The target is a putative ATP-dependent zinc protease domain-containing protein from Pseudomonadota: MLVVGWQERVDLPLLGLTNLKAKIDTGARTSALHATEIVTFERDGMPWVHFHTRFDDDARDTDVECPILERRDVKNTSGIPETRIVIRTKLRIASRLWRIDLSLTERSEMKFRMIVGRTALRRHSILVNPSKRNLTTPTSAGAPDRKRTAT

The starting design is a 74-residue minibinder: MSEEERRWSRRDQAYFAFLFLDELNEEGDLDGFEPVEFSANLNSPEFQEFAAEFVRRNRGRFDRFLERFRRRAQ

Modelled complex:
Amino acid sequence: MLVVGWQERVDLPLLGLTNLKAKIDTGARTSALHATEIVTFERDGMPWVHFHTRFDDDARDTDVECPILERRDVKNTSGIPETRIVIRTKLRIASRLWRIDLSLTERSEMKFRMIVGRTALRRHSILVNPSKRNLTTPTSAGAPDRKRTAT
Amino acid sequence: MSEEERRWSRRDQAYFAFLFLDELNEEGDLDGFEPVEFSANLNSPEFQEFAAEFVRRNRGRFDRFLERFRRRAQ
Repeated sequence: MLVVGWQERVDLPLLGLTNLKAKIDTGARTSALHATEIVTFERDGMPWVHFHTRFDDDARDTDVECPILERRDVKNTSGIPETRIVIRTKLRIASRLWRIDLSLTERSEMKFRMIVGRTALRRHSILVNPSKRNLTTPTSAGAPDRKRTAT
Repeated sequence: MSEEERRWSRRDQAYFAFLFLDELNEEGDLDGFEPVEFSANLNSPEFQEFAAEFVRRNRGRFDRFLERFRRRAQ
């Protein structure tokens, strides 16, 4: 049994993404990854997607290419129809690595590149402690955060 | 010399090979668990070598998996 906090550092190795800050969200059915500049194309008759993923606290932009699992029509929060790309990949939390489906969406939430949803958690004996974070990382503490600003 | 010179093609194959393996695990005797001990780095020659060998052993079924994958993604 693995106990996780409400946020964790995770990897998506098949996408080349490591140390992602992810919200563990049992209220969301499907996992989601922040993606912008989403472009679809074909390679050898197979549909592919290219996208960028970047958070405000990470100056490095990351380009990702991967196969498309399916396209899903949904309504955004404004009730406007849109098509979302779903990919199938692998999620690593601690020493555990398993398959997940992951929708690509523009998440403007400042702190989370990724949301880990209910379908990614329930088959793997995972318990969520809503009062803790980064329980699966060897250490999340760096140098003490200084409150003073030198402006 | 280095598989990195052909990595995008070997990388693509490795990605699909692992989706194929996961599909077999999900539909097989294993309850969605797999004892996979990779770093899972698609750029790793060791990882690509495992994937290429797996595809070679299962070429016919892999090709049919790709056809199903393509249809689903339409």

The site lies mostly on target strands. From the binder's first helix, Y15 rests against target L14, L15, C66 and P67, and F16 against target M46, W48 and P67. The second helix covers target M46, P47 and the stretch from P67 to R71, while the connecting loop adds scattered contacts. All structures and effects on binding here come from prediction, not from laboratory measurement.

Each mutant is made from the best design so far, the incumbent, and compared with it.

We begin with E26S+R72Y. Binder E26, in the loop, forms salt bridges with target R99 and R123. Binder R72, in the second helix, lies against target L69 and pairs with target E70. The mutant is predicted to engage the target far less tightly than the incumbent does. It cannot be placed reliably, so its contacts are unknown. Lost charge pairing at either position is a plausible cause.

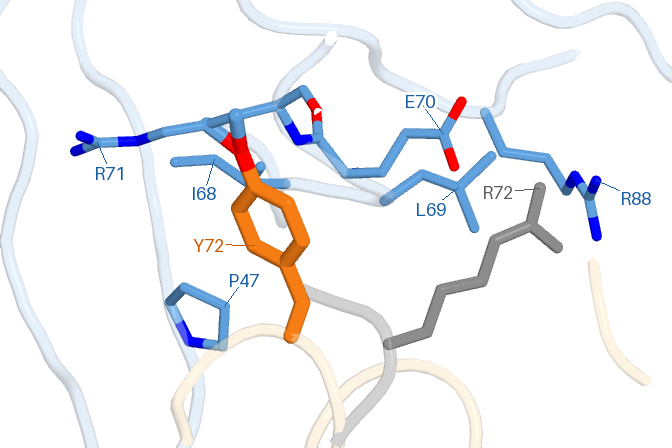
R72Y near target L69, E70 and R88, with the old side chain gray, the new one orange and target residues blue. Only one of the repeated predictions is pictured each time, with dashes for its possible hydrogen bonds; the description keeps to bonds found in a majority of the models.

In L19V+R70E, the outgoing L19 touches target R88 from the first helix, and R70 touches target M46 from the second. Affinity is estimated to be far lower than the incumbent's. Again no dependable pose emerges. Valine is shorter and less suited to a helix, and glutamate reverses a charge, so either could be responsible.

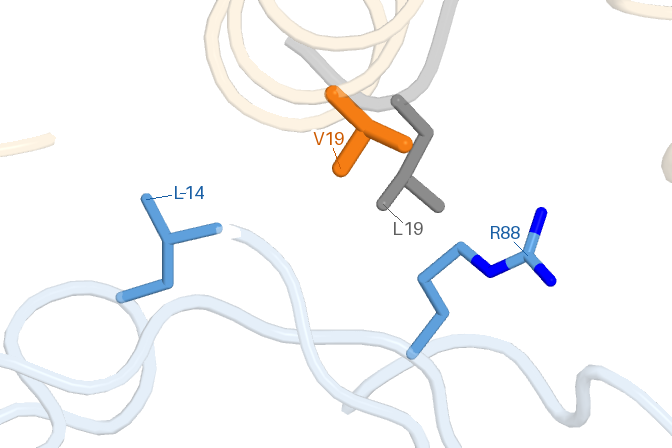
L19V beside target L14 and R88.

D12M+F69S also alters both helices. Binder D12 pairs with target R43 and touches target W48, while binder F69 covers target M46, P67, I68 and L69. The predicted consequence is weakened binding. Methionine keeps only the contact with target W48, and serine merely grazes target M46. Uncovering that hydrophobic patch probably costs something, though the two replacements cannot be separated.

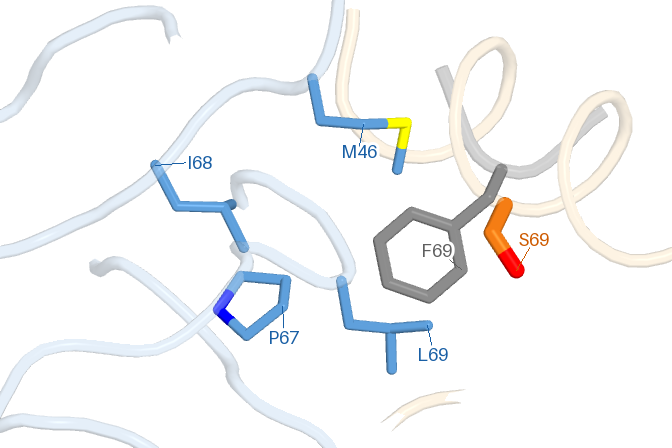
F69S with target M46, P67, I68 and L69.

W8L+F38L replaces a first-helix tryptophan lying against target R43 and a loop phenylalanine that brushes target R92. The prediction is a better binder, and it becomes the incumbent. Binder L8 touches target D44, binder L38 makes a backbone hydrogen bond to target R92, and binder D22 gains a bond to the backbone of target R99. The smaller side chains may let the binder settle more comfortably.

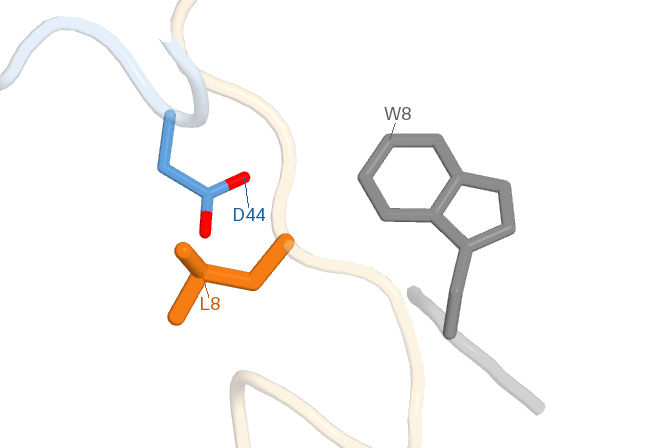
W8L beside target D44, with the old binder laid onto the new pose.

Consider F18Q+L19Q, in the first helix. Binder F18 contacts target L14, K90 and L97, and binder L19 now contacts target L14, R88 and T89. The modelled interface is likely far worse than the incumbent's. Binder Q18 loses target L97, Q19 is left with a hydrogen bond to the backbone of target R88, and binder Y15 loses target L15. Polar amides seem a poor match for these target leucines.

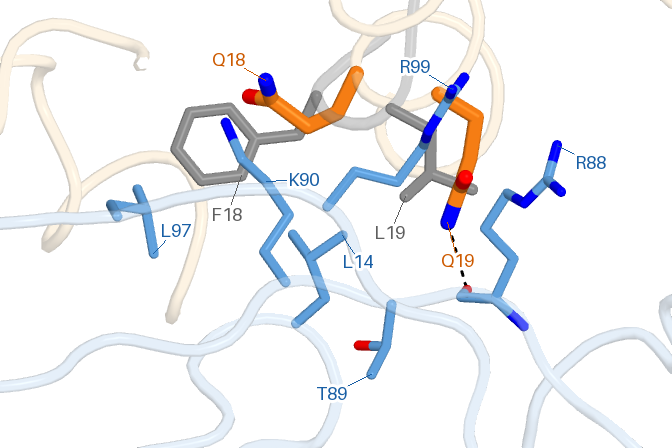
F18Q and L19Q among target L14, R88, T89, K90 and L97.

D12Y+L42I replaces the aspartate that pairs with target R43, beside target D44 and W48, and a loop leucine touching target L14. This binder is expected to engage the target less tightly than the incumbent does. Tyrosine exchanges the salt bridge for packing against target D44, M46 and W48, while isoleucine keeps target L14 and adds a backbone hydrogen bond with target P13. Bulk at position 12 may be unwelcome, but the contacts do not settle the cause.

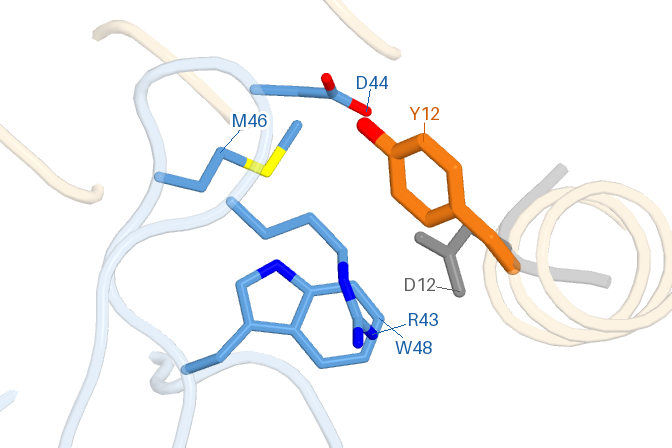
D12Y with target R43, D44, M46 and W48.

In L8R+F69W, the outgoing leucine touches target D44, and the phenylalanine covers target M46, P67, I68 and L69. Estimated affinity is higher than the incumbent's, so both replacements are carried forward. Tryptophan keeps the patch, reaches target R88 and hydrogen-bonds to the backbone of target I68. Arginine lies against target R43 despite their like charges. The indole, offering both a broad surface and an NH donor, is the likelier contributor, although it is not tested alone.

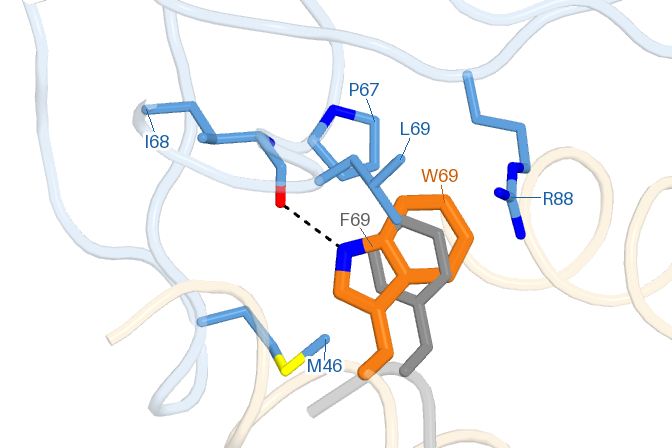
F69W with target M46, P67, I68, L69 and R88.

R8M+L19F replaces that arginine beside target R43 and the leucine now touching target L14, R88, T89 and K90. The computed consequence is preserved binding, and the incumbent stays. Methionine only skims target D44 and M46, while phenylalanine keeps the leucine's partners and adds target R99. Position 19 apparently has room for a larger hydrophobic group, with no evident benefit.

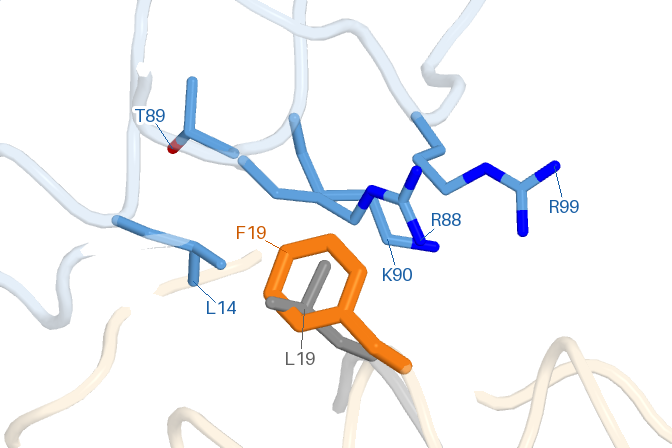
L19F among target L14, R88, T89, K90 and R99.

In R11K+E34A, first-helix R11 starts in light contact with target E65, and loop residue E34 with target K90 and L97. No appreciable change in binding is predicted, and neither replacement is kept. Neither new side chain holds a lasting contact, which suggests the old ones contribute little.

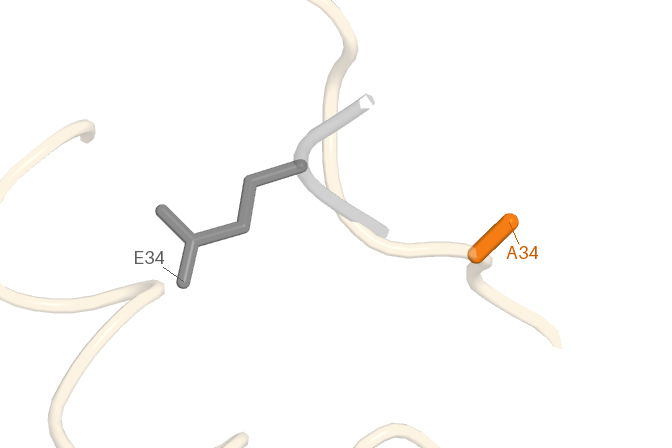
E34A, with the old binder superimposed on the new pose and no target residue near enough to draw.

Now take D12G+F18V. Binder D12 pairs with target R43 and touches target W48, close to the like charge of target D44. Binder F18 contacts target L14, K90 and L97. The modelled interface is likely better, making this mutant the incumbent. Glycine scarcely reaches target W48, and valine retains target L14 and K90. Elsewhere, binder S9 and Y15 gain hydrogen bonds to target D44 and T89 respectively, and binder L66 meets target M46. Shedding bulk and a repulsion may let the helix seat better, outweighing the lost salt bridge.

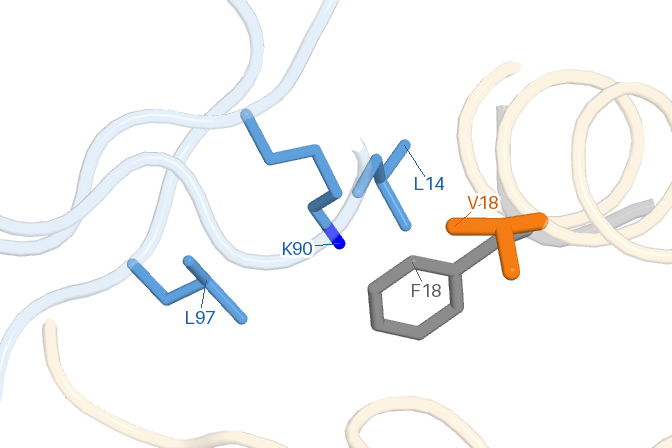
F18V with target L14, K90 and L97.

R8L+S39D replaces an arginine that touches target R43 and now pairs with target E65, and a loop serine with no regular partner. The mutant is predicted to engage the target about as tightly as the incumbent, which stays. Leucine still touches target R43, and aspartate pairs with target R92. One salt bridge may offset the other, or neither may matter much.

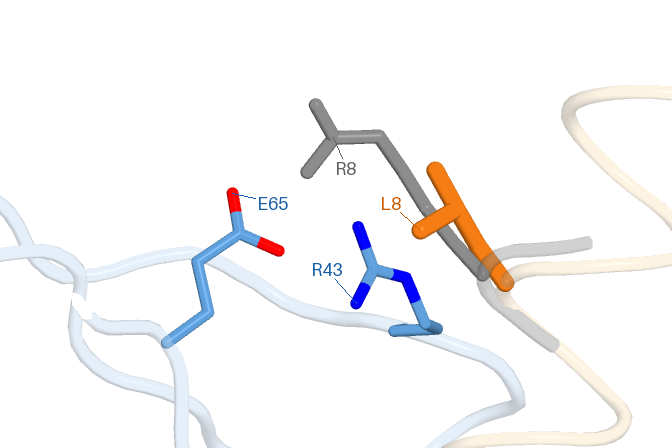
R8L beside target R43 and E65.

In D22S+R56E, first-helix D22 starts in a salt bridge with target K90, while second-helix R56 has no persistent target contact. Affinity is estimated to be close to the incumbent's, and the mutant is set aside. Serine hydrogen-bonds to target K90, so a neutral polar partner may suffice there.

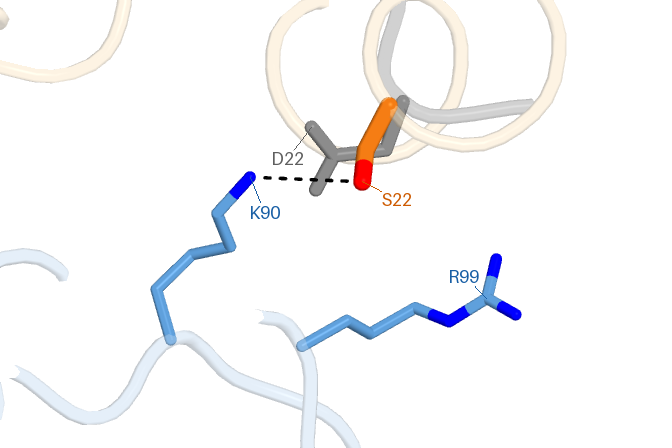
D22S near target K90 and R99.

P35E+L42P changes two loop residues: P35, without a stable target contact, and L42, against target L14. The predicted consequence is preserved binding, leaving the incumbent in place. Glutamate finds no steady partner, and proline still touches target L14, a contact that seems not to require leucine.

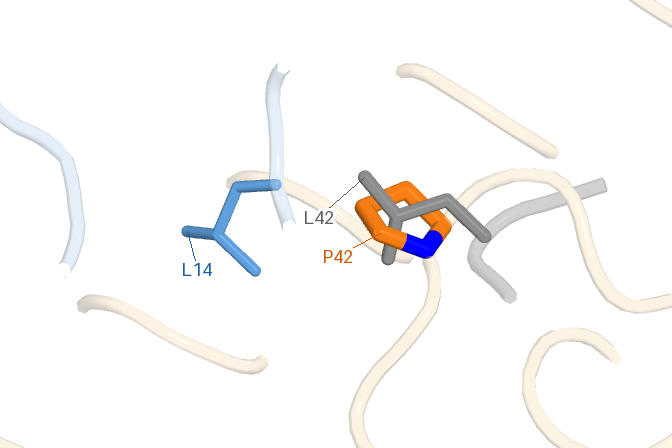
L42P beside target L14.

S39I+L42Y replaces the loop's unengaged serine and the same leucine on target L14. The prediction is essentially no change in binding, so neither is adopted. The pose shifts, with isoleucine meeting target L97 and tyrosine target P13 and L14. The loop gains further contacts, but binder A73 loses target I68 and L69, so gains and losses may cancel.

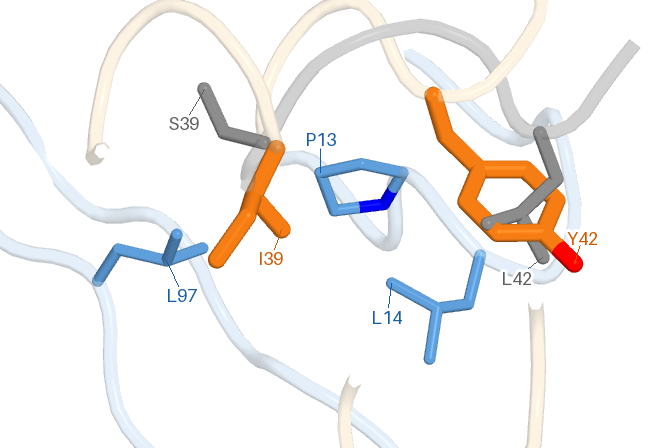
S39I and L42Y with target P13, L14 and L97, the old binder laid onto the new pose.

In L42P+W69H, the outgoing leucine touches target L14, and the tryptophan spans target M46, P67, I68, L69 and R88. The modelled interface is likely on a par with that of the incumbent, which remains. Proline keeps target L14. Histidine covers only target M46 and L69, yet preserves the hydrogen bond to the backbone of target I68. That bond may count for more than ring size.

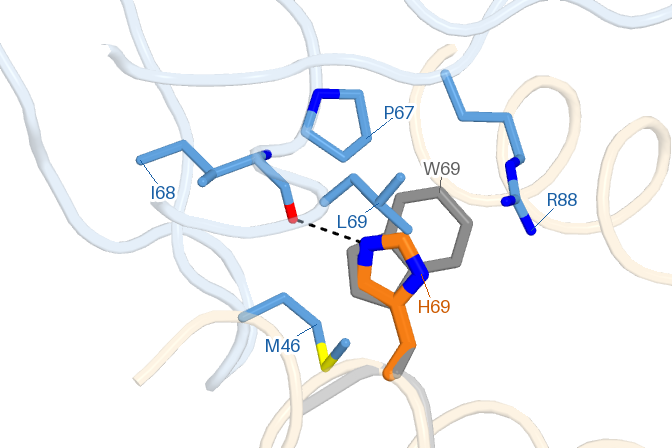
W69H with target M46, P67, I68, L69 and R88.

L42I+A73V replaces the leucine on target L14 and a second-helix alanine that touches target P47 and I68 and shares a backbone hydrogen bond with target L69. This binder is expected to engage the target about as tightly as the incumbent, and is not kept. Isoleucine holds target L14, and valine rests on target P47, I68 and L69 without the backbone bond. Added packing perhaps compensates.

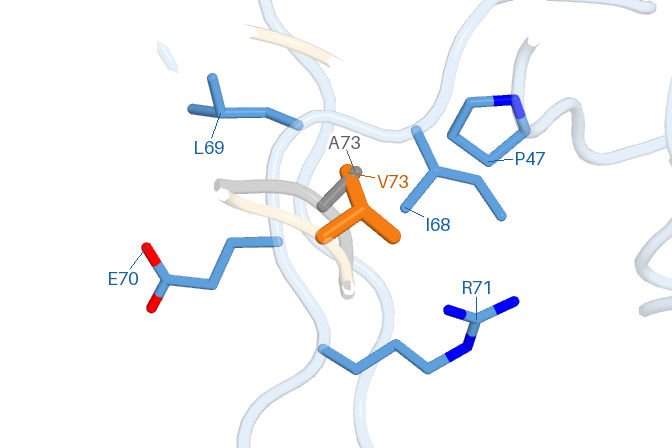
A73V with target P47, I68, L69, E70 and R71.

The best design overall carries W8R+D12G+F18V+F38L+F69W and is predicted to bind far better than the start, with a confidently modelled interface: MSEEERRRSRRGQAYFAVLFLDELNEEGDLDGFEPVELSANLNSPEFQEFAAEFVRRNRGRFDRFLERWRRRAQ

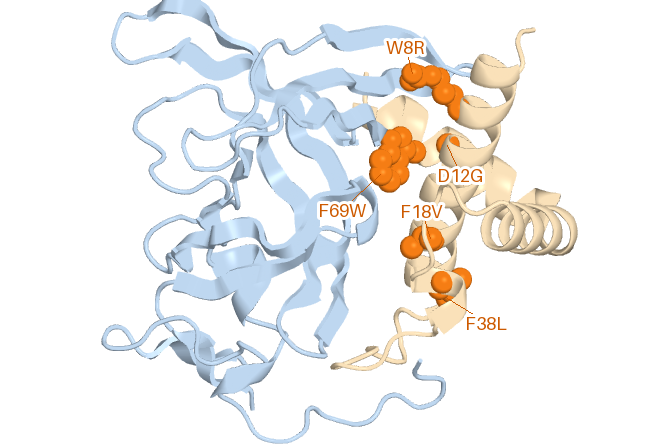
The whole final complex, with the target pale blue, the binder pale orange and side chains that differ from the start as orange spheres.

For this target, the predictions favor a hydrophobic core with polar partners around it. Binder Y15 and F16, never varied, lie at its centre. Position 69 appears to want an aromatic hydrogen-bond donor, tryptophan or histidine, that covers target M46 and L69 and reaches the backbone of target I68. Positions 18 and 19 favor nonpolar side chains facing target L14, R88 and K90: valine suffices at 18, and leucine or phenylalanine serves at 19. Position 12 fares best as glycine, seen together with V18. At the rim, binder D22, E26 and R72 pair with target K90, R99 and E70 respectively, though serine also serves at 22. Binder positions 8, 39 and 42 tolerate varied side chains.

The warnings all come from paired replacements, so individual blame is uncertain. The predictions disfavor glutamines at 18 and 19, bulky residues at 12, serine at 69, combining L19V with R70E, and removing the charges at 26 and 72 together.